# Mutating a minibinder against a bacterial response regulator

The site on this bacterial response regulator posed a problem of mixed chemistry. Its helices presented isoleucines, alanines, phenylalanines and methionine, with lysines and glutamates scattered among them. A binder had to cover nonpolar surface while accommodating charged groups that are costly to remove from water. Every verdict on binding here, like every structure, came from computation rather than measurement.

The target, possibly one domain of the full protein: MKKAIKVLLVDDEVDFVNTLAQRLKMRELVVDTVYDGAQALSFIKKIEPDVIVLDLKMPGLHGIDVLREIKNIKPAIQVIILTGHGTEKNAVEAKNLGGFDFLRKPADIDLLVAKIKEAFTEKIERAMTAITFAEEGVFDTAKKIIKKEE

The starting minibinder, 72 residues long: SNQDEKNAKDIANFIRFLIIIAKHDPDIARLFDEQKAAGNVDDLDKLKFLLEQIKDMMIDAKEELQDIINAN

The predicted pose of the binder on its target:
């Protein structure tokens, strides 16, 4: 059985995010949706996605704060920012916190799918590298690779 | 002996690393649970084989993504 990439979409614009989820599901992705930062943080404690697509401007927790907390709790999750109101300062901050990429709405669906797959590939390559170091008994290095943003 | 002490330390380190990666992947967690139930977590060679099985799963997943990318 082939493993599907698990994607969590986090966006308070319900019609937009539900439409995007349907389009991503047509691309053979496993997609869940939540509508604010608190729901996202609760979700990842129970079910860990491979990639999160995260909006910045939401009621309650701002997306940069959500990204910081995701990387603190579950650093292996890849985060792609998708926002209509991102600034260059936001993009630099997201990168410094370990975000994989920063995209503007409306996103080309083909570009977004490609970025999701690139983020997942990087996650896999990091895990494979860490396993190789663990097999050689270099466990401190193996652990650092899994937690590289920290 | 010193070799027995080193083996025990290495086994503990492998288990700690497996716990870390299993937290992030339910398929890895299932595989690790199967090895624990079979009593295979006190043997360095079996733990290394388990890591190789996990690496093979990842190679397969990566090759599937490469095939999709090349088809587009």
């Amino acid at each position: 059985m082939k493993k599907a990439i698990k994607v969590l979409l986090v966006d308070d614009e319900v019609d937009f995010v539900n439409t995007l989820a349907q389009r991503l599901k047509m691309r053979e992705l496993v997609v869940d949706t939540v509508y604010d930062g608190a729901q996202a943080l609760s979700f990842i404690k129970k079910i860990e996605p491979d990639v999160i697509v995260l909006d910045l401007k939401m009621p309650g927790l701002h997306g940069i704060d959500v990204l910081r907390e995701i990387k603190n709790i579950k650093p292996a999750i890849q985060v792609i920012i998708l926002t209509g109101h991102g600034t260059e300062k936001n993009a630099v901050e997201a990168k410094n916190l370990g975000g994989f990429d920063f995209l503007r709405k409306p996103a080309d669906i083909d570009l977004l799918v490609a970025k999701i797959k690139e983020a997942f590939t990087e996650k896999i390559e990091r895990a494979m590298t860490a396993i190789t170091f663990a097999e050689e008994g270099v466990f401190d290095t193996a652990k650092k690779i899994i937690k590289k943003e920290e | 002996s010193n070799q027995d002490e080193k083996n025990a330390k290495d086994i503990a380190n492998f288990i700690r690393f497996l716990i870390i990666i299993a937290k992030h992947d339910p398929d890895i967690a299932r595989l690790f649970d199967e090895q624990k139930a079979a009593g295979n977590v006190d043997d360095l060679d079996k733990l290394k084989f388990l890591l190789e099985q996990i690496k093979d799963m990842m190679i397969d997943a990566k090759e599937e993504l490469q095939d999709i990318i090349n088809a587009n």

The binder met the target mainly through helices 1 and 3. Each mutant was made from the best design so far, called the working design, and compared with it. All mutations were in the binder.

## D27Y

D27Y made the design less likely to bind, by the model. The aspartate, in helix 2, had only grazed the target's K3, and the tyrosine could not be placed reliably. Even a loosely positioned carboxylate can attract a lysine, so the lost charge may have mattered. D27 stayed.

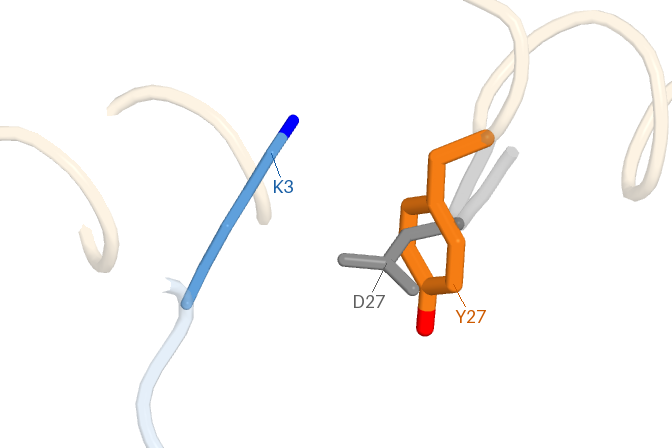
D27Y beside target K3, with the old side chain in gray, the new one in orange and the target in blue. These views use one predicted model apiece and draw its polar contacts as dashes; the text counts only contacts that most of the models share.

## N72L

With N72L, predicted binding became far less likely. The asparagine, at the binder's very end, had made no consistent contact with the target, and the mutant gave no dependable complex. The contacts did not explain so large a drop, and the mutation was set aside.

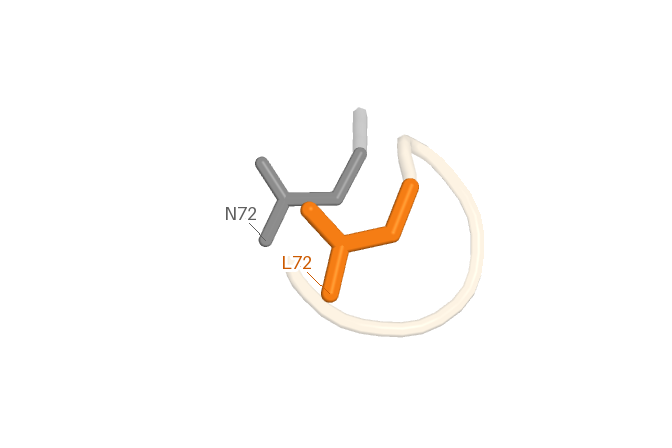
N72L overlaid on the earlier pose, with no target residue near enough to draw.

## D25H

The model rated D25H less likely to bind. From the loop after helix 1, D25 had formed a salt bridge with the target's K3. The histidine's position was uncertain, but a mostly neutral ring would be a poor substitute for a negative charge beside lysine. The aspartate remained.

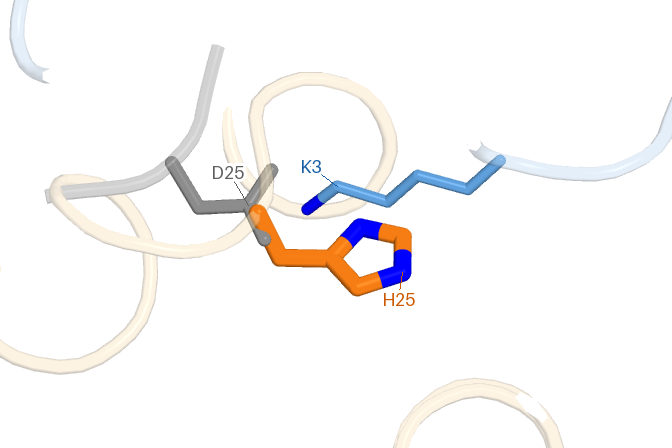
D25H overlaid on the earlier pose, near target K3.

## N13K

N13K also lowered the modelled likelihood of binding. The asparagine in helix 1 had rested against the target's F139, and no reliable arrangement emerged for lysine. A long, charged side chain may have suited that aromatic surface less than a compact, neutral one, and N13 was retained.

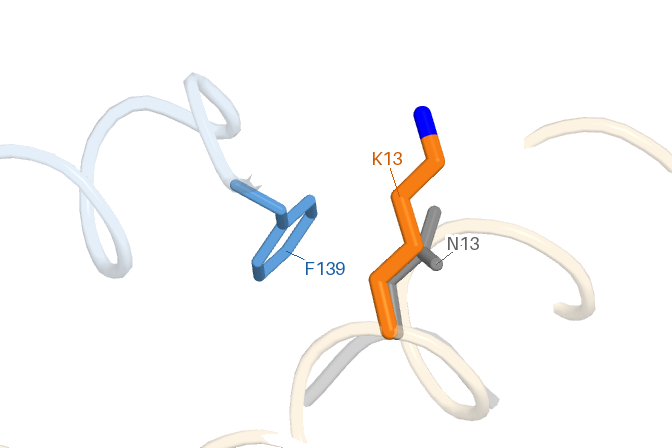
N13K superimposed on the earlier pose, beside target F139.

## F14N

The F14N mutant was less likely to bind, according to the model. F14, in helix 1, had lain against the target's A134, E135 and F139. The mutant's geometry was unresolved, but a small amide probably could not cover the nonpolar surface that the ring had covered. The starting sequence remained the working design.

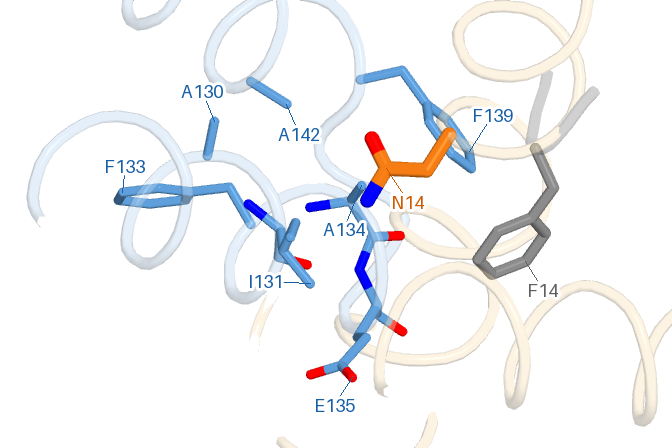
F14N on the earlier pose, with target residues including A134, E135 and F139.

## K55D

K55D left the design far less likely to bind in the prediction, and was discarded. This lysine in helix 3 had used its whole length, lying along the target's M128 and I131, hydrogen bonding to T132 and forming a salt bridge with E135. Aspartate could not be positioned with confidence. It presumably lacked the reach for that packing and brought a negative charge toward a glutamate.

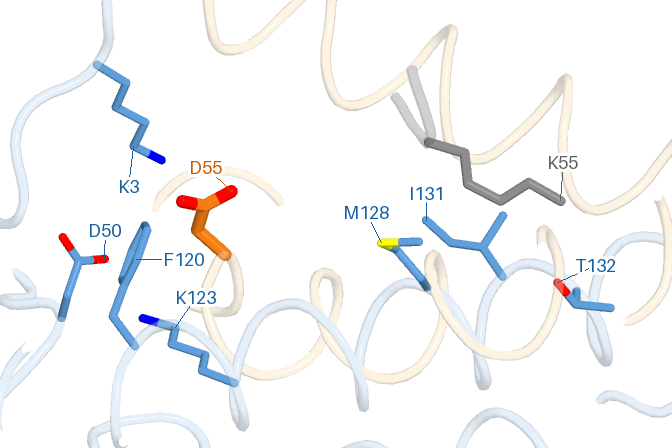
K55D on the earlier pose, with target residues including M128, I131 and T132.

## E52K

E52K made the design more likely to bind, by the model. The glutamate in helix 3 had pressed against the target's E135, holding two negative charges close together. The lysine hardly reached E135, so the benefit probably came from relieving repulsion, as no new salt bridge appeared.

Elsewhere, the binder's F17 picked up target I146 and its L51 picked up target A134, while its F14 lost target E135 and its M58 lost target I124. This mutant became the working design.

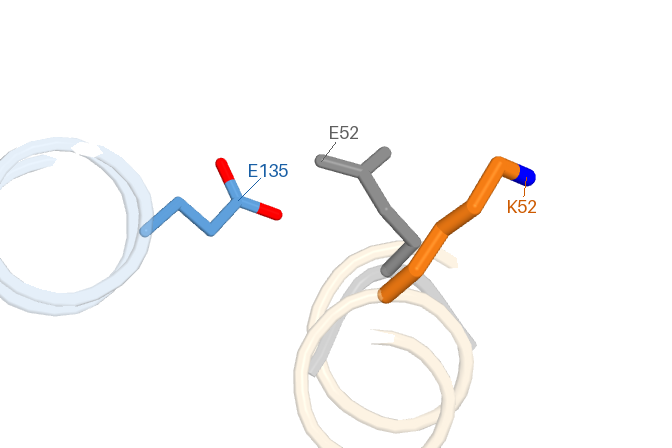
E52K beside target E135.

## I20Q

Predicted binding was less likely with I20Q. In the working design, this helix 1 isoleucine had touched the target's K143, I146 and K147. Lysines have hydrocarbon stems beneath their charged tips, so this patch could be greasier than its residue names suggested. Glutamine, which had no trustworthy placement, may have been too polar for it. I20 stayed.

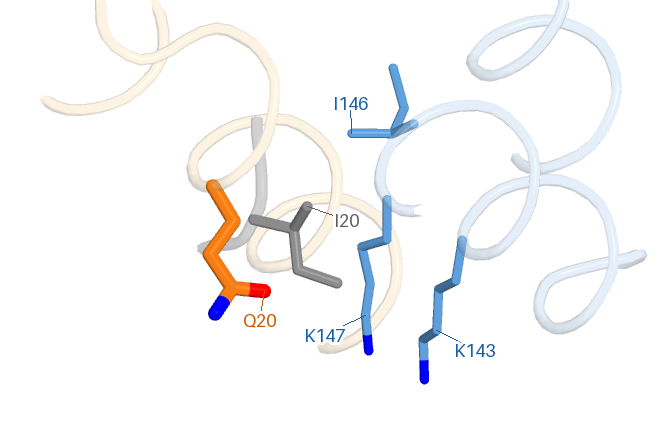
I20Q overlaid on the earlier pose, near target K143, I146 and K147.

## D10L and I68T

Together, D10L and I68T raised the modelled likelihood of binding. Position 10, in helix 1, only brushed the target's F139 both before and after. Position 68, in helix 3, went from grazing the target's K117 to grazing both K2 and K117.

Leucine plausibly suited an aromatic neighbour, and threonine a pair of lysines, but such faint contacts explained little, and neither mutation could be credited alone. Both were carried forward.

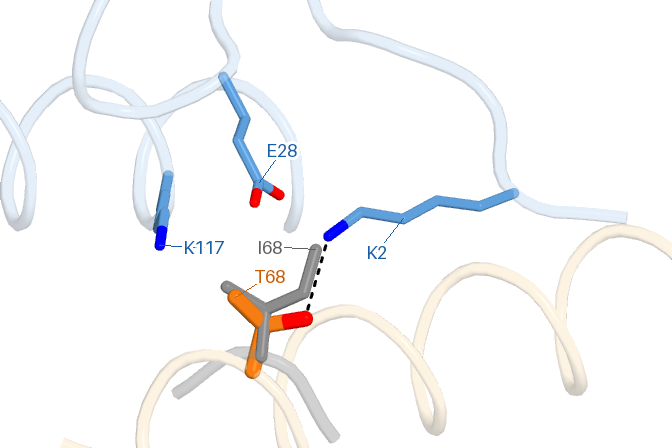
I68T with target K2, E28 and K117.

## F17Y and K62N

The mutant combining F17Y and K62N was far less likely to bind, by the model. F17, in helix 1, had nestled among the target's A130, I131, A134, A142 and I146. K62, in helix 3, had leaned on the target's E125 and formed a salt bridge with it.

No reliable complex was obtained. A hydroxyl in a nonpolar hollow or the loss of a charge pair could each have hurt, and this mutant did not separate them. Neither mutation was kept.

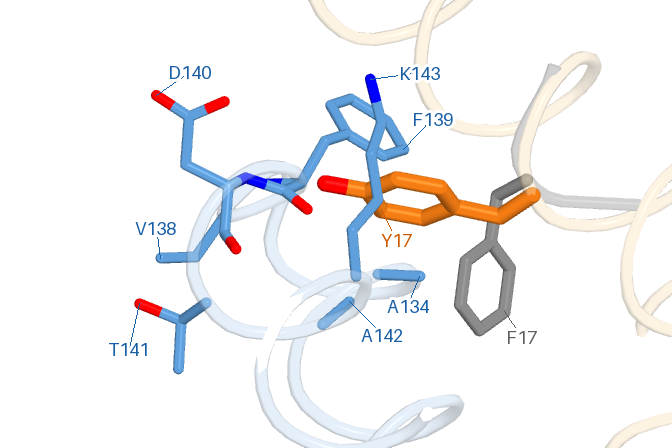
F17Y on the earlier pose, with target residues including A134, F139 and A142.

## D25L

D25L made predicted binding far less likely. The loop again lost the carboxylate that had paired with the target's K3, and the leucine's position was uncertain. Histidine and leucine differ greatly, yet both had fared worse than aspartate, which pointed to the negative charge as the useful feature. D25 was retained.

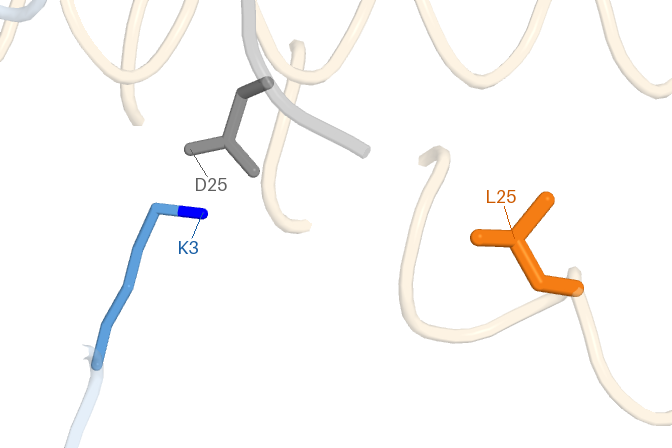
D25L superimposed on the earlier pose, beside target K3.

## I59A

The model found I59A more likely to bind. In helix 3, alanine still met the target's M128, as isoleucine had. The binder's L65 gained contact with target F120 and its T68 gained a hydrogen bond to target K117, while its H24 lost target A76. The smaller side chain may have let the helix settle differently, benefiting residues farther along. A59 joined the working design.

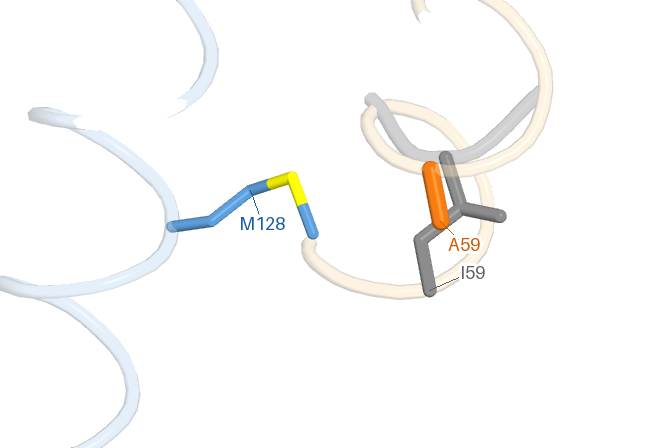
I59A against target M128.

## N72Y

N72Y left the design about as likely to bind as before, by the model. Where the terminal asparagine had lacked a steady partner, tyrosine lay against the target's D110, L111 and A114. The added contact brought no evident gain, perhaps because pinning down a mobile chain end has a cost. The result also argued against bulk alone as the trouble with leucine here. The working design kept N72.

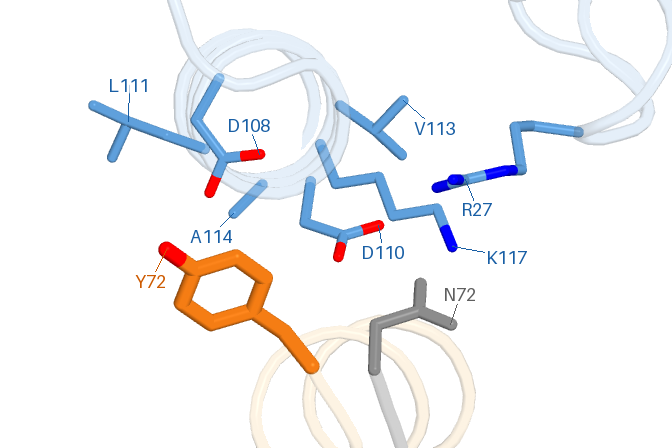
N72Y with target residues including D110, L111 and A114.

## F17Y

On its own, F17Y made the design far less likely to bind in the prediction. Phenylalanine had been surrounded by the target's A130, I131, A134, A142 and I146, none of whose side chains can form a hydrogen bond. Tyrosine could not be placed dependably, but its hydroxyl probably either crowded the hollow or was buried without a partner. That one added oxygen sufficed for a large loss, leaving the effect of K62N unknown. F17 stayed.

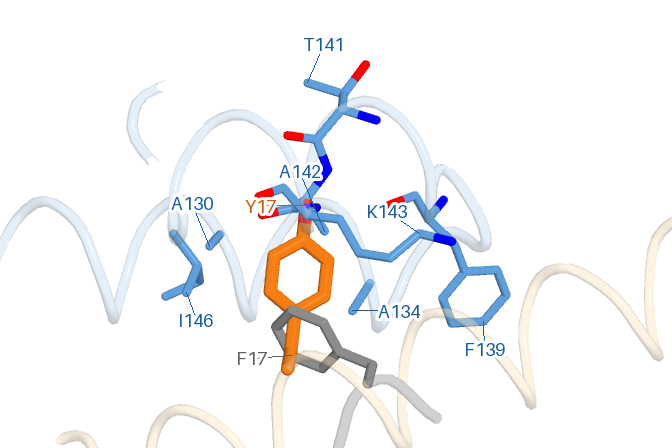
F17Y on the earlier pose, with target residues including A130, A134, A142 and I146.

## L65I

With L65I, the design was more likely to bind, according to the model. Leucine in helix 3 had contacted the target's K117, F120 and T121. Isoleucine kept the first two and exchanged T121 for the target's I5, while the binder's Q66 took up contact with T121. The two side chains are isomers, so the gain probably reflected shape, with branching nearer the backbone fitting this patch better. I65 was carried forward.

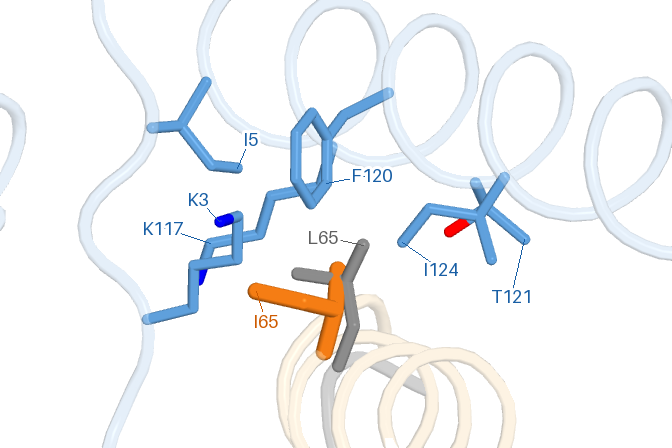
L65I with target residues including I5, K117, F120 and T121.

## F14L and K62E

Pairing F14L with K62E sharply reduced the modelled likelihood of binding. The binder's F14 had touched target F139, while its K62 had stretched along target T121, I124 and E125, forming a salt bridge with the last.

The mutant's arrangement was uncertain. Reversing the charge could have turned attraction into repulsion, and leucine gave up a contact between aromatic rings, but the blame could not be divided. Both mutations were dropped.

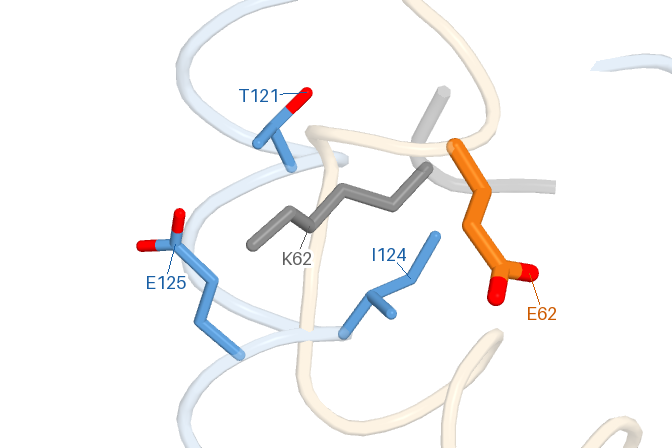
K62E overlaid on the earlier pose, near target T121, I124 and E125.

## I21Y

I21Y was far less likely to bind, by the model. The helix 1 isoleucine had rested on the target's I131, and tyrosine kept that contact while adding A127. However, the binder's I20 lost target K143 and I146, and its D27 lost a salt bridge that it had by then formed with target K3. The large ring seemed to gain its contact by displacing its neighbours. I21 remained.

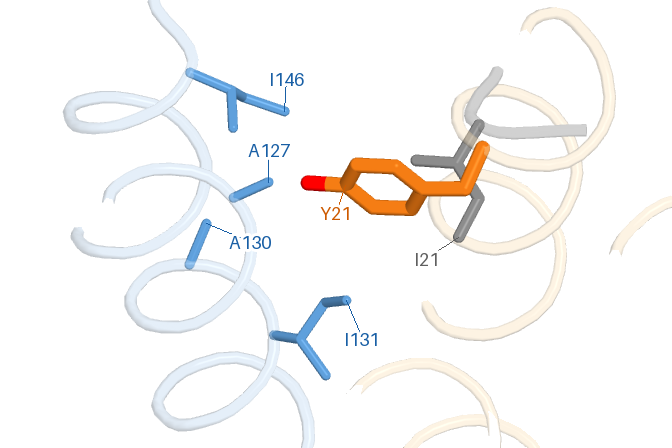
I21Y with the old binder overlaid on the new pose, beside target A127, A130, I131 and I146.

## L10M and F17V

L10M with F17V made predicted binding less likely. In helix 1, methionine lay against the target's F139, as leucine now did in the working design. Valine, though, reached only target A134 in the hollow that F17 had filled. The binder's D27, A59 and I65 also lost their respective contacts with target K3, M128 and I5.

An underfilled hollow was the more plausible cause, although neither mutation was tested alone. The working design was unchanged.

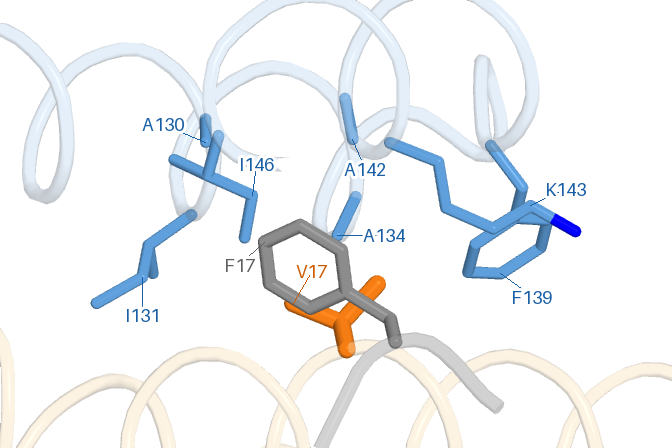
F17V with target residues including A130, I131, A134, A142 and I146.

## The final design and its interface

The best design overall carried D10L, E52K, I59A, L65I and I68T. By the model, it was far more likely to bind than the start, and its interface was predicted with confidence.

Its sequence: SNQDEKNAKLIANFIRFLIIIAKHDPDIARLFDEQKAAGNVDDLDKLKFLLKQIKDMMADAKEEIQDTINAN

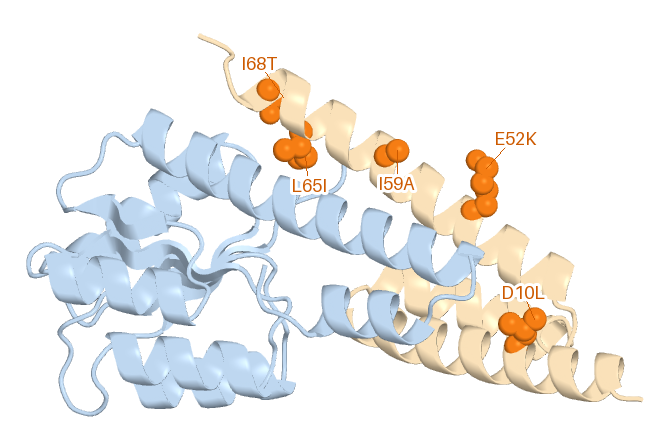
The final complex, with the target in pale blue, the binder in pale orange and side chains that differ from the start as orange spheres.

The predictions favored a closely fitted nonpolar core. On binder helix 1, that meant phenylalanine at 17 in the target's alanine and isoleucine hollow, isoleucines at 20 and 21, and F14 with uncharged neighbours at 10 and 13 around target F139. On helix 3, the binder's L51 and M58 covered the surface around target I131, though neither was varied, and the model preferred a small residue at 59 and isoleucine at 65.

Around that core, the predictions favored complementary charge: binder aspartates at 25 and 27 facing target K3, lysines at 52 and 55 near target E135 and, less certainly, lysine at 62 against target E125. They disfavored acidic residues near E135, polar replacements at 14 and 20, and tyrosine at 17 or 21. Extra contact alone was not enough: the favored side chains matched the local shape and charge of the target.